The target is a DUF1797 family protein from Fictibacillus.

Target sequence: MEVKEQIMALMGNPEREFEFKQKTDLPGVKDDLVRIRYVPQGDSGFFQSTFYDEETEIVGSRVFDELEDVILFVEKNKI

Starting minibinder sequence: GPLKQREVEIEIRLSDIDPEKLRRILENIAEQNRGYNPELVTVIIVPKNAPGKREEYTLAEVIEALRALQ

Computed backbone of the complex, before any changes:
Amino acid sequence: MEVKEQIMALMGNPEREFEFKQKTDLPGVKDDLVRIRYVPQGDSGFFQSTFYDEETEIVGSRVFDELEDVILFVEKNKI
Amino acid sequence: GPLKQREVEIEIRLSDIDPEKLRRILENIAEQNRGYNPELVTVIIVPKNAPGKREEYTLAEVIEALRALQ
């Protein structure tokens, strides 16, 4: 299943996460695991990406309110 | 371009983290969300070992606090 389809599926399934490893652009981070979920908010929602070091320790978080932006982010950064 | 006027919440759940690590996490969050109006972004910090001690700040408050530490 392609990245676009997997990200779109999150919008109907807020309990799911899409997980991938990225080339980190954060200083001092060895493993940059990313987990993305959809956060419903009224009639719409946003995507929250959470960044982890060594798979367990949060090092950051970024929100996306446009589907196209989160898809591009994943496609550009996924190893 | 103009800042996005979207109300969002960013919840981070942390193990016991020393202040330097927390500062770096908050710096990353501020950088990673520069496109949003920081008064409309709520950062929620939840200590895993004491979830009743959760703290909430706007991203604007986070940015001001980080600037004060320089």

Every structure and binding outcome described here comes from computational prediction, not from measurement.

The first step is L3Y, and the variant is predicted to bind about as tightly as the running best, which is the starting design. Binder position 3 lies in the N-terminal loop, where neither leucine nor tyrosine makes a lasting contact with the target. Nearby, the binder's V8 gains contact with target V63, while its K4 stops resting against target D65. The replacement is not kept.

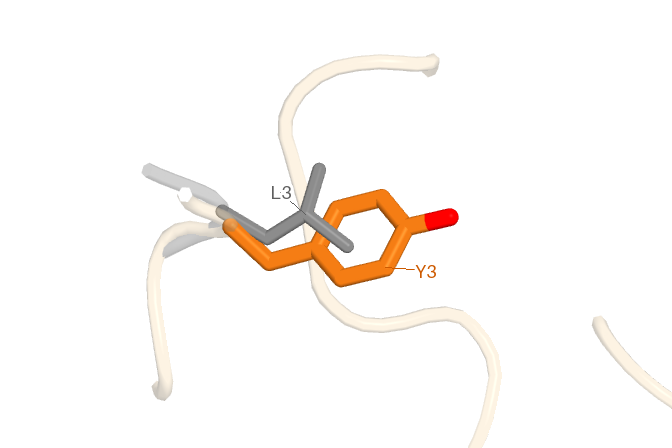
L3Y, with the old side chain in gray and the new one in orange; target residues, blue in the close-ups, are too distant to be drawn here. These views use one predicted model apiece and draw its polar contacts as dashes; a bond that most other predictions lack is treated as absent in the text.

The read on K4T/I12T/R13M is a probable large loss in affinity. In the running best, the binder's loop residue K4 forms a salt bridge with target D65. On the binder's first strand, I12 lies against target I58 and R13 grazes it. The variant cannot be placed reliably on the target. Threonine removes a charge at one site and hydrophobic surface at the other, but the three effects cannot be separated, and none of the replacements is kept.

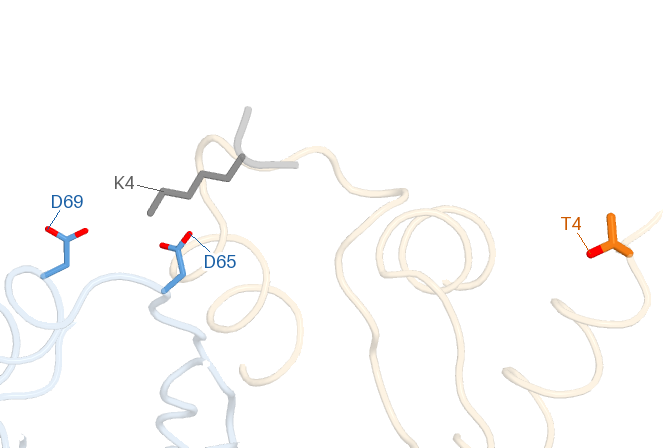
K4T beside target D65 and D69, with the variant laid onto the earlier design's pose.

Carrying V8K, the binder is probably much weaker than the running best. Its V8, on the first strand, sits against target F46. With lysine there, the binder docks differently, and the new side chain only brushes target I58, V59 and G60. A long, charged side chain appears to be a poor substitute for a compact hydrophobic one beside phenylalanine. Valine stays.

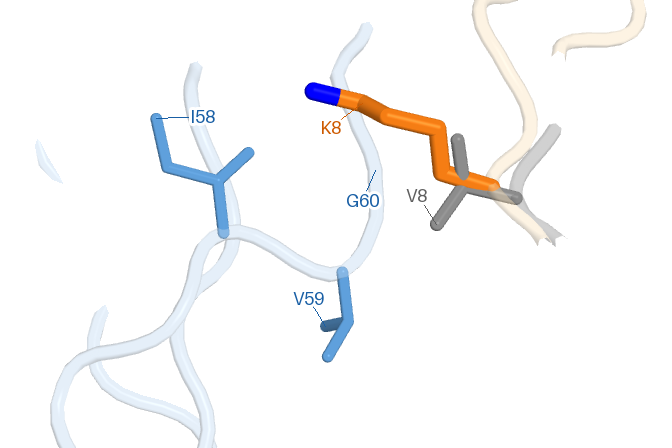
V8K with target I58, V59 and G60, the old binder laid onto the new pose.

The E7D/I10S/K21N combination is predicted to reduce affinity sharply. Before the change, the backbone of the binder's loop residue E7 hydrogen-bonds to target Q41, binder I10 on the first strand meets target V63, and binder K21 on the first helix pairs with target E57. Afterwards no dependable docking emerges. Losing a hydrophobic contact and a salt bridge could explain this, although no single replacement can be blamed. All three are discarded.

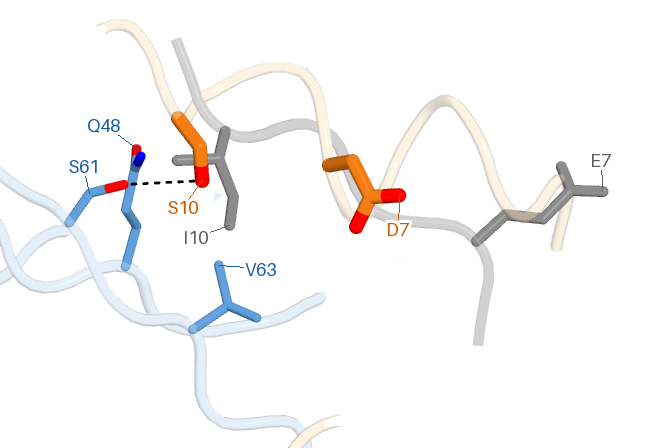
I10S and E7D with target Q48, S61 and V63.

The R6L/L14V/Y36F variant's affinity probably sinks far below the running best. The binder's loop residue R6 hydrogen-bonds to target Q41 and the backbone of G45, while its strand residue L14 only skims target I58. In another loop, binder Y36 lies against target V63 and D65 and hydrogen-bonds to the D65 backbone. The variant's placement is uncertain. Leucine and phenylalanine cannot make side-chain hydrogen bonds, so either may contribute to the loss. The set is dropped.

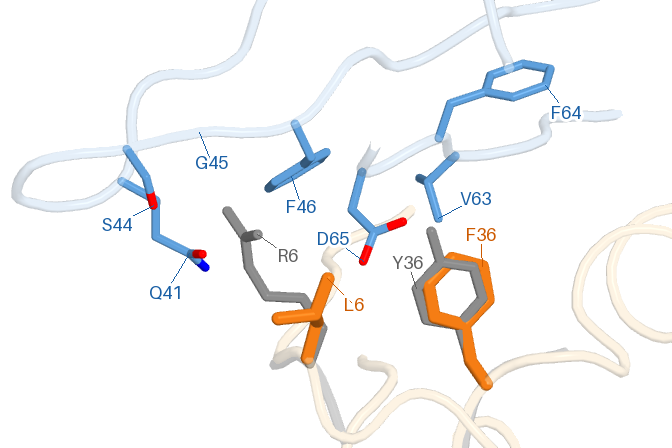
R6L and Y36F laid onto the earlier design's pose, with target Q41, S44, G45, F46, V63, F64 and D65.

Against the running best, G1N likely ties on binding. Neither residue engages the target steadily from the binder's N-terminus. Hydrogen bonds appear elsewhere, from binder R6 to target S44 and from binder S15 to target E57, but bring no evident predicted benefit. Glycine stays.

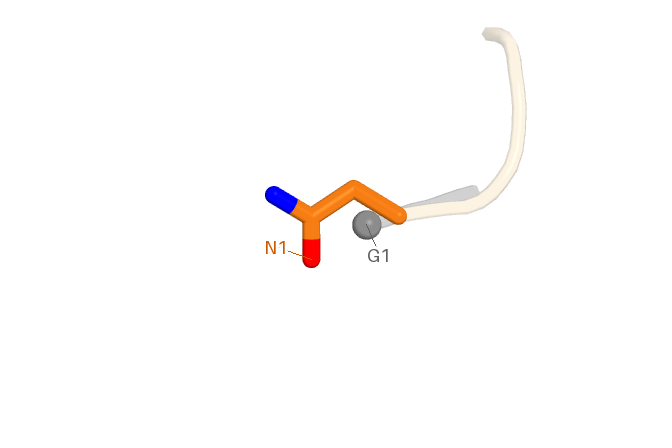
G1N, with no target residue near enough to be drawn.

The N33R variant is predicted to bind far less tightly than the running best. From the first helix, binder N33 hydrogen-bonds to the backbone of target strand residues S61 and V63. Asparagine's short amide can both donate and accept hydrogen bonds, which suits an exposed stretch of backbone. Arginine's side chain is much longer and only donates, which may be why the variant finds no well-defined position. It is not kept.

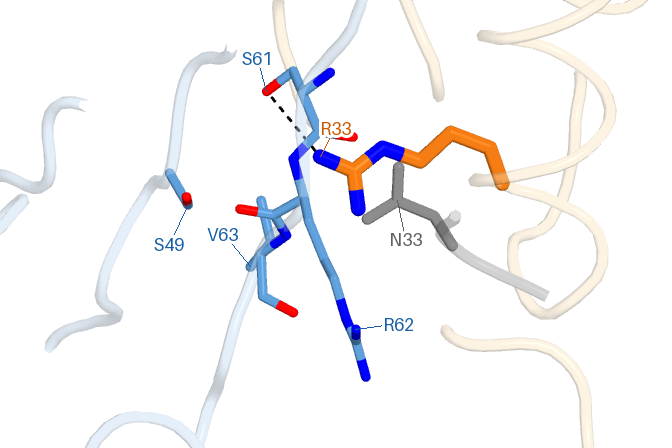
N33R with target S49, S61, R62 and V63.

For R6H/E7S/I10S, the verdict is probably a large loss in affinity. The binder's loop residues R6 and E7 both bond to target Q41, R6 also reaches the target's G45 backbone, and binder I10 meets target V63. The variant has no reliable placement. Histidine may be too short to replace arginine, and serine offers little of isoleucine's hydrophobic surface. I10S has now appeared in two losing sets, but neither isolates it. All three replacements are dropped.

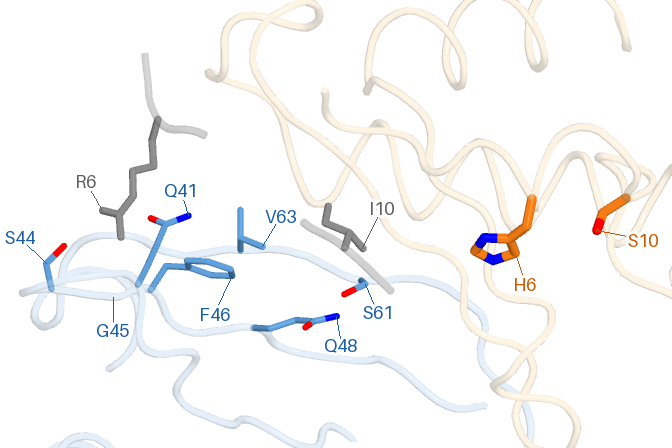
R6H and I10S laid onto the earlier design's pose, with target Q41, S44, G45, F46, Q48, S61 and V63.

Carrying N33D, the binder is expected to be much weaker than the running best. The bonds to target S61 and V63 give way to a complex that cannot be modelled with confidence. Aspartate is nearly the size of asparagine, so bulk alone cannot explain this position. Its side chain is charged and only accepts hydrogen bonds. Together with N33R, this suggests that the site needs a neutral group able to play both roles. Asparagine stays.

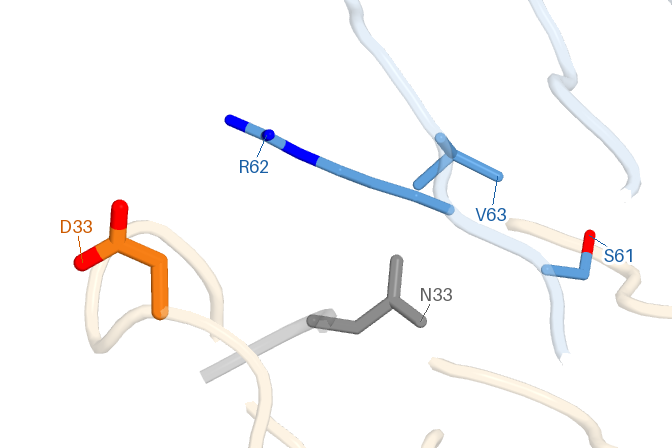
N33D laid onto the earlier design's pose, with target S61, R62 and V63.

The A50E replacement is predicted to be roughly neutral for affinity. This binder loop position has no persistent target contact with either side chain, so the added charge has no apparent partner across the interface. The replacement is left behind.

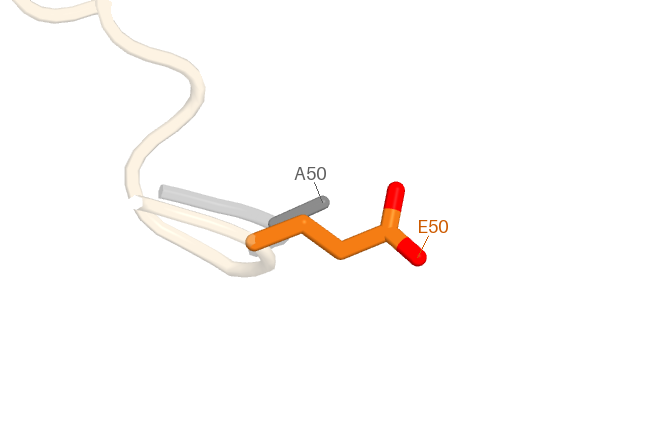
A50E, with no target residue within drawing distance.

The Y36V variant's affinity probably falls far below the running best. Tyrosine reaches from its binder loop to both V63 and D65 of the target and bonds to the D65 backbone, whereas valine only just reaches V63. Binder K4 also loses its packing and salt bridge with target D65, and binder I25 loses target I58, although binder V8 gains target V63. Hydrophobicity alone seems insufficient here: the ring's reach, its hydroxyl or both probably matter. Tyrosine is retained.

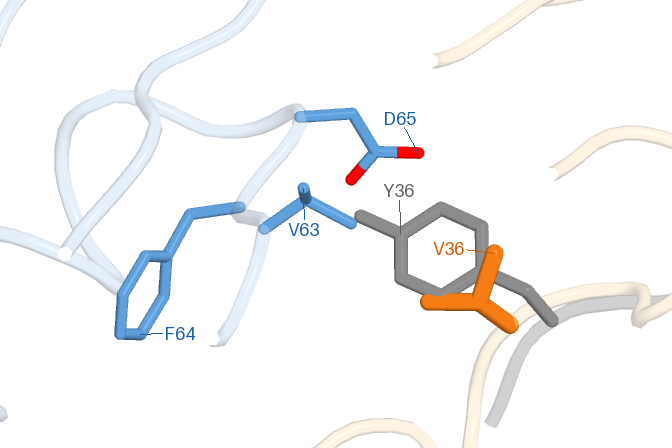
Y36V with target V63, F64 and D65.

Against the running best, I25V/I29W/N33R likely loses heavily on binding. All three positions lie on the binder's first helix, where I25 covers target I58 and V59, I29 lies over target G60 and S61, and N33 bonds to the target backbone. No trustworthy arrangement is found for the variant. Because N33R alone gives a large predicted loss, this step says little about the other two replacements. None is kept.

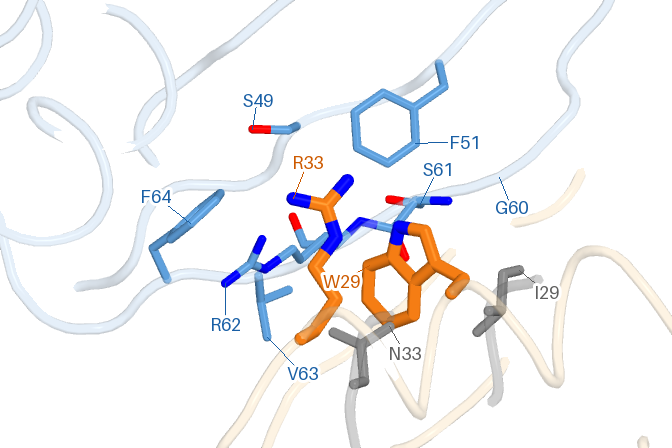
N33R and I29W laid onto the earlier design's pose, with target S49, F51 and G60 through F64.

The I25K variant is predicted to bind far less tightly than the running best. The binder's helical I25 rests on target I58 and V59, both hydrophobic, and with lysine the docking becomes uncertain. Burying a charge against that nonpolar surface is a plausible cause. Isoleucine stays.

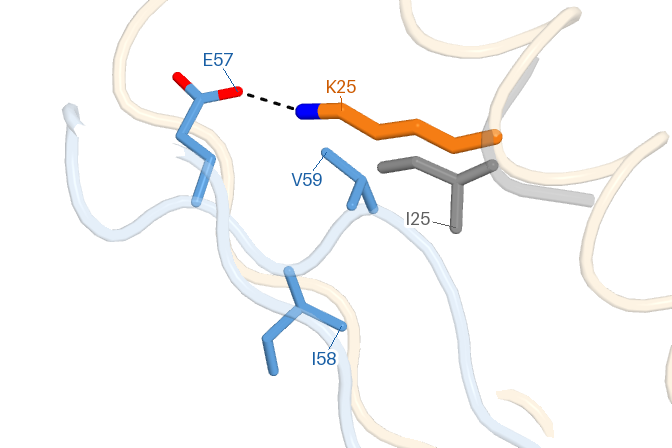
I25K with target E57, I58 and V59.

The read on K4Y is probably no real difference in affinity. The binder's loop lysine pairs with target D65, whereas tyrosine lies against target E57 and hydrogen-bonds to it. The binder sits differently on the target, so the tie does not show that tyrosine can do lysine's job at the original site. The replacement is not kept.

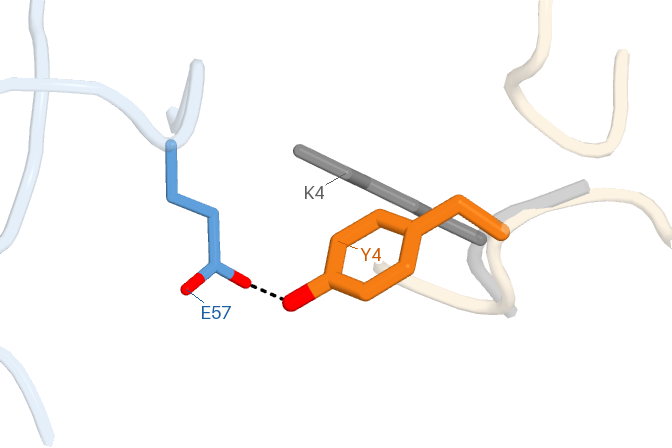
K4Y with target E57, the old binder laid onto the new pose.

Carrying K4R, the binder is predicted to be stronger than the running best. Arginine preserves the packing and salt bridge with target D65 and adds a salt bridge to target E66. Its broad, positively charged end group probably suits these adjacent acids better than lysine's single amine. Binder R6 also gains a hydrogen bond to target S44 and a salt bridge to D65, and binder V8 gains target V63. In exchange, binder I10, I25 and I29 lose contact with target V63, I58 and S61, respectively. K4R is carried forward as the new running best.

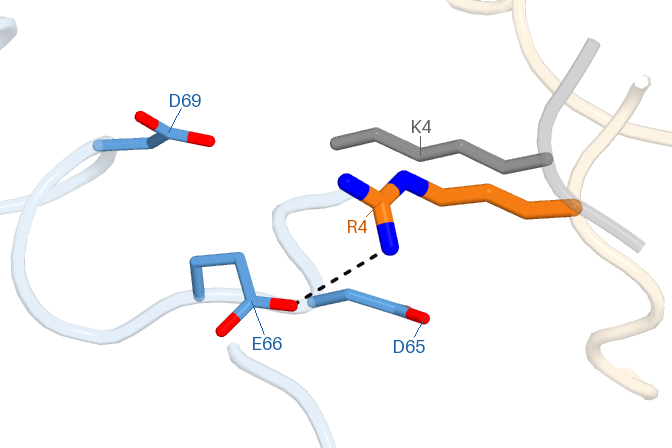
K4R with target D65, E66 and D69.

The I29S replacement is predicted to reduce affinity. In the running best, the binder's helical I29 lies over target G60, whose lack of a side chain leaves room for a bulky neighbor. With serine, the binder docks differently and position 29 merely grazes target Q48. A small polar residue probably cannot fill the space over the glycine. Isoleucine is retained.

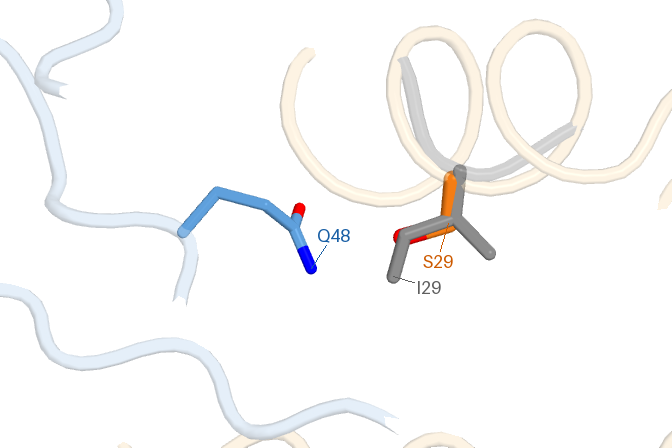
I29S with target Q48, the old binder laid onto the new pose.

The L3Y/D16R/E56V variant's predicted affinity rises above the running best. Binder positions 3 and 16 lie in loops and position 56 on the third strand, and none holds a lasting target contact before or after. Elsewhere, binder I12 gains contact with target V59, but the contacts do not explain how these replacements help. L3Y alone makes little difference in the starting design, and no single member of the set can be credited. All three are carried forward.

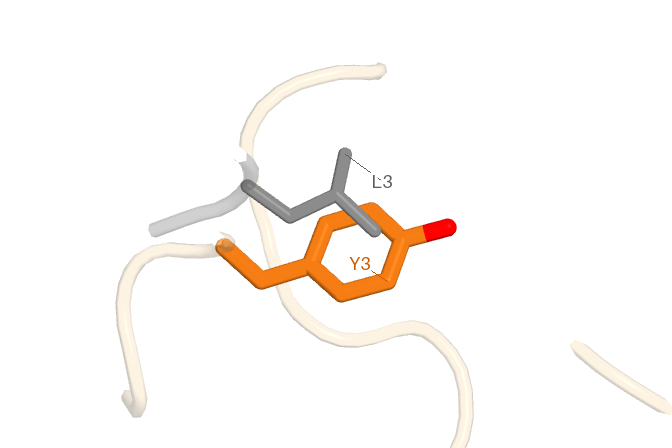
L3Y, with no target residue close enough to be shown.

The overall best design carries L3Y/K4R/D16R/E56V. It is predicted to bind far better than the starting design, through a confidently modelled interface.

Final minibinder sequence: GPYRQREVEIEIRLSRIDPEKLRRILENIAEQNRGYNPELVTVIIVPKNAPGKREVYTLAEVIEALRALQ

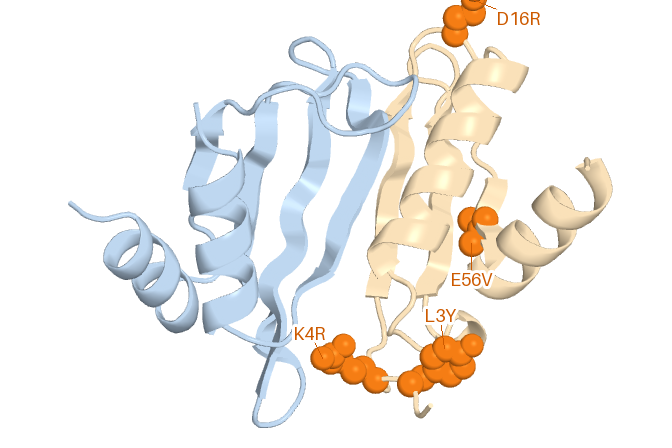
The final complex, with the target in pale blue, the binder in pale orange and the side chains that differ from the start as orange spheres.

The predictions favor a binder whose first strand and first helix cover the target strand running from I58 to V63. Hydrophobic side chains suit this surface: binder V8 meets target F46 and V63, I25 meets target V29 and V59, and I29 lies over target G60. Binder I10 and I12 add contacts with target S61 and V59, although neither is tested alone. The predictions also favor a neutral amide at binder position 33, bonding to the backbone of target S61 and V63, and tyrosine at position 36, against target V63 and D65.

Around this core, positive side chains suit the target's acids. Arginine is favored over lysine at binder position 4. In the final model it rests against target D65, while binder R6 supplies the salt bridge to that residue and binder K21 pairs with target D53 and E57. The changes to avoid are lysine at binder position 8 or 25, serine at 29, a charge of either sign at 33, and a short side chain such as valine at 36. Positions without lasting target contacts, such as 1, 3 and 50, appear more tolerant.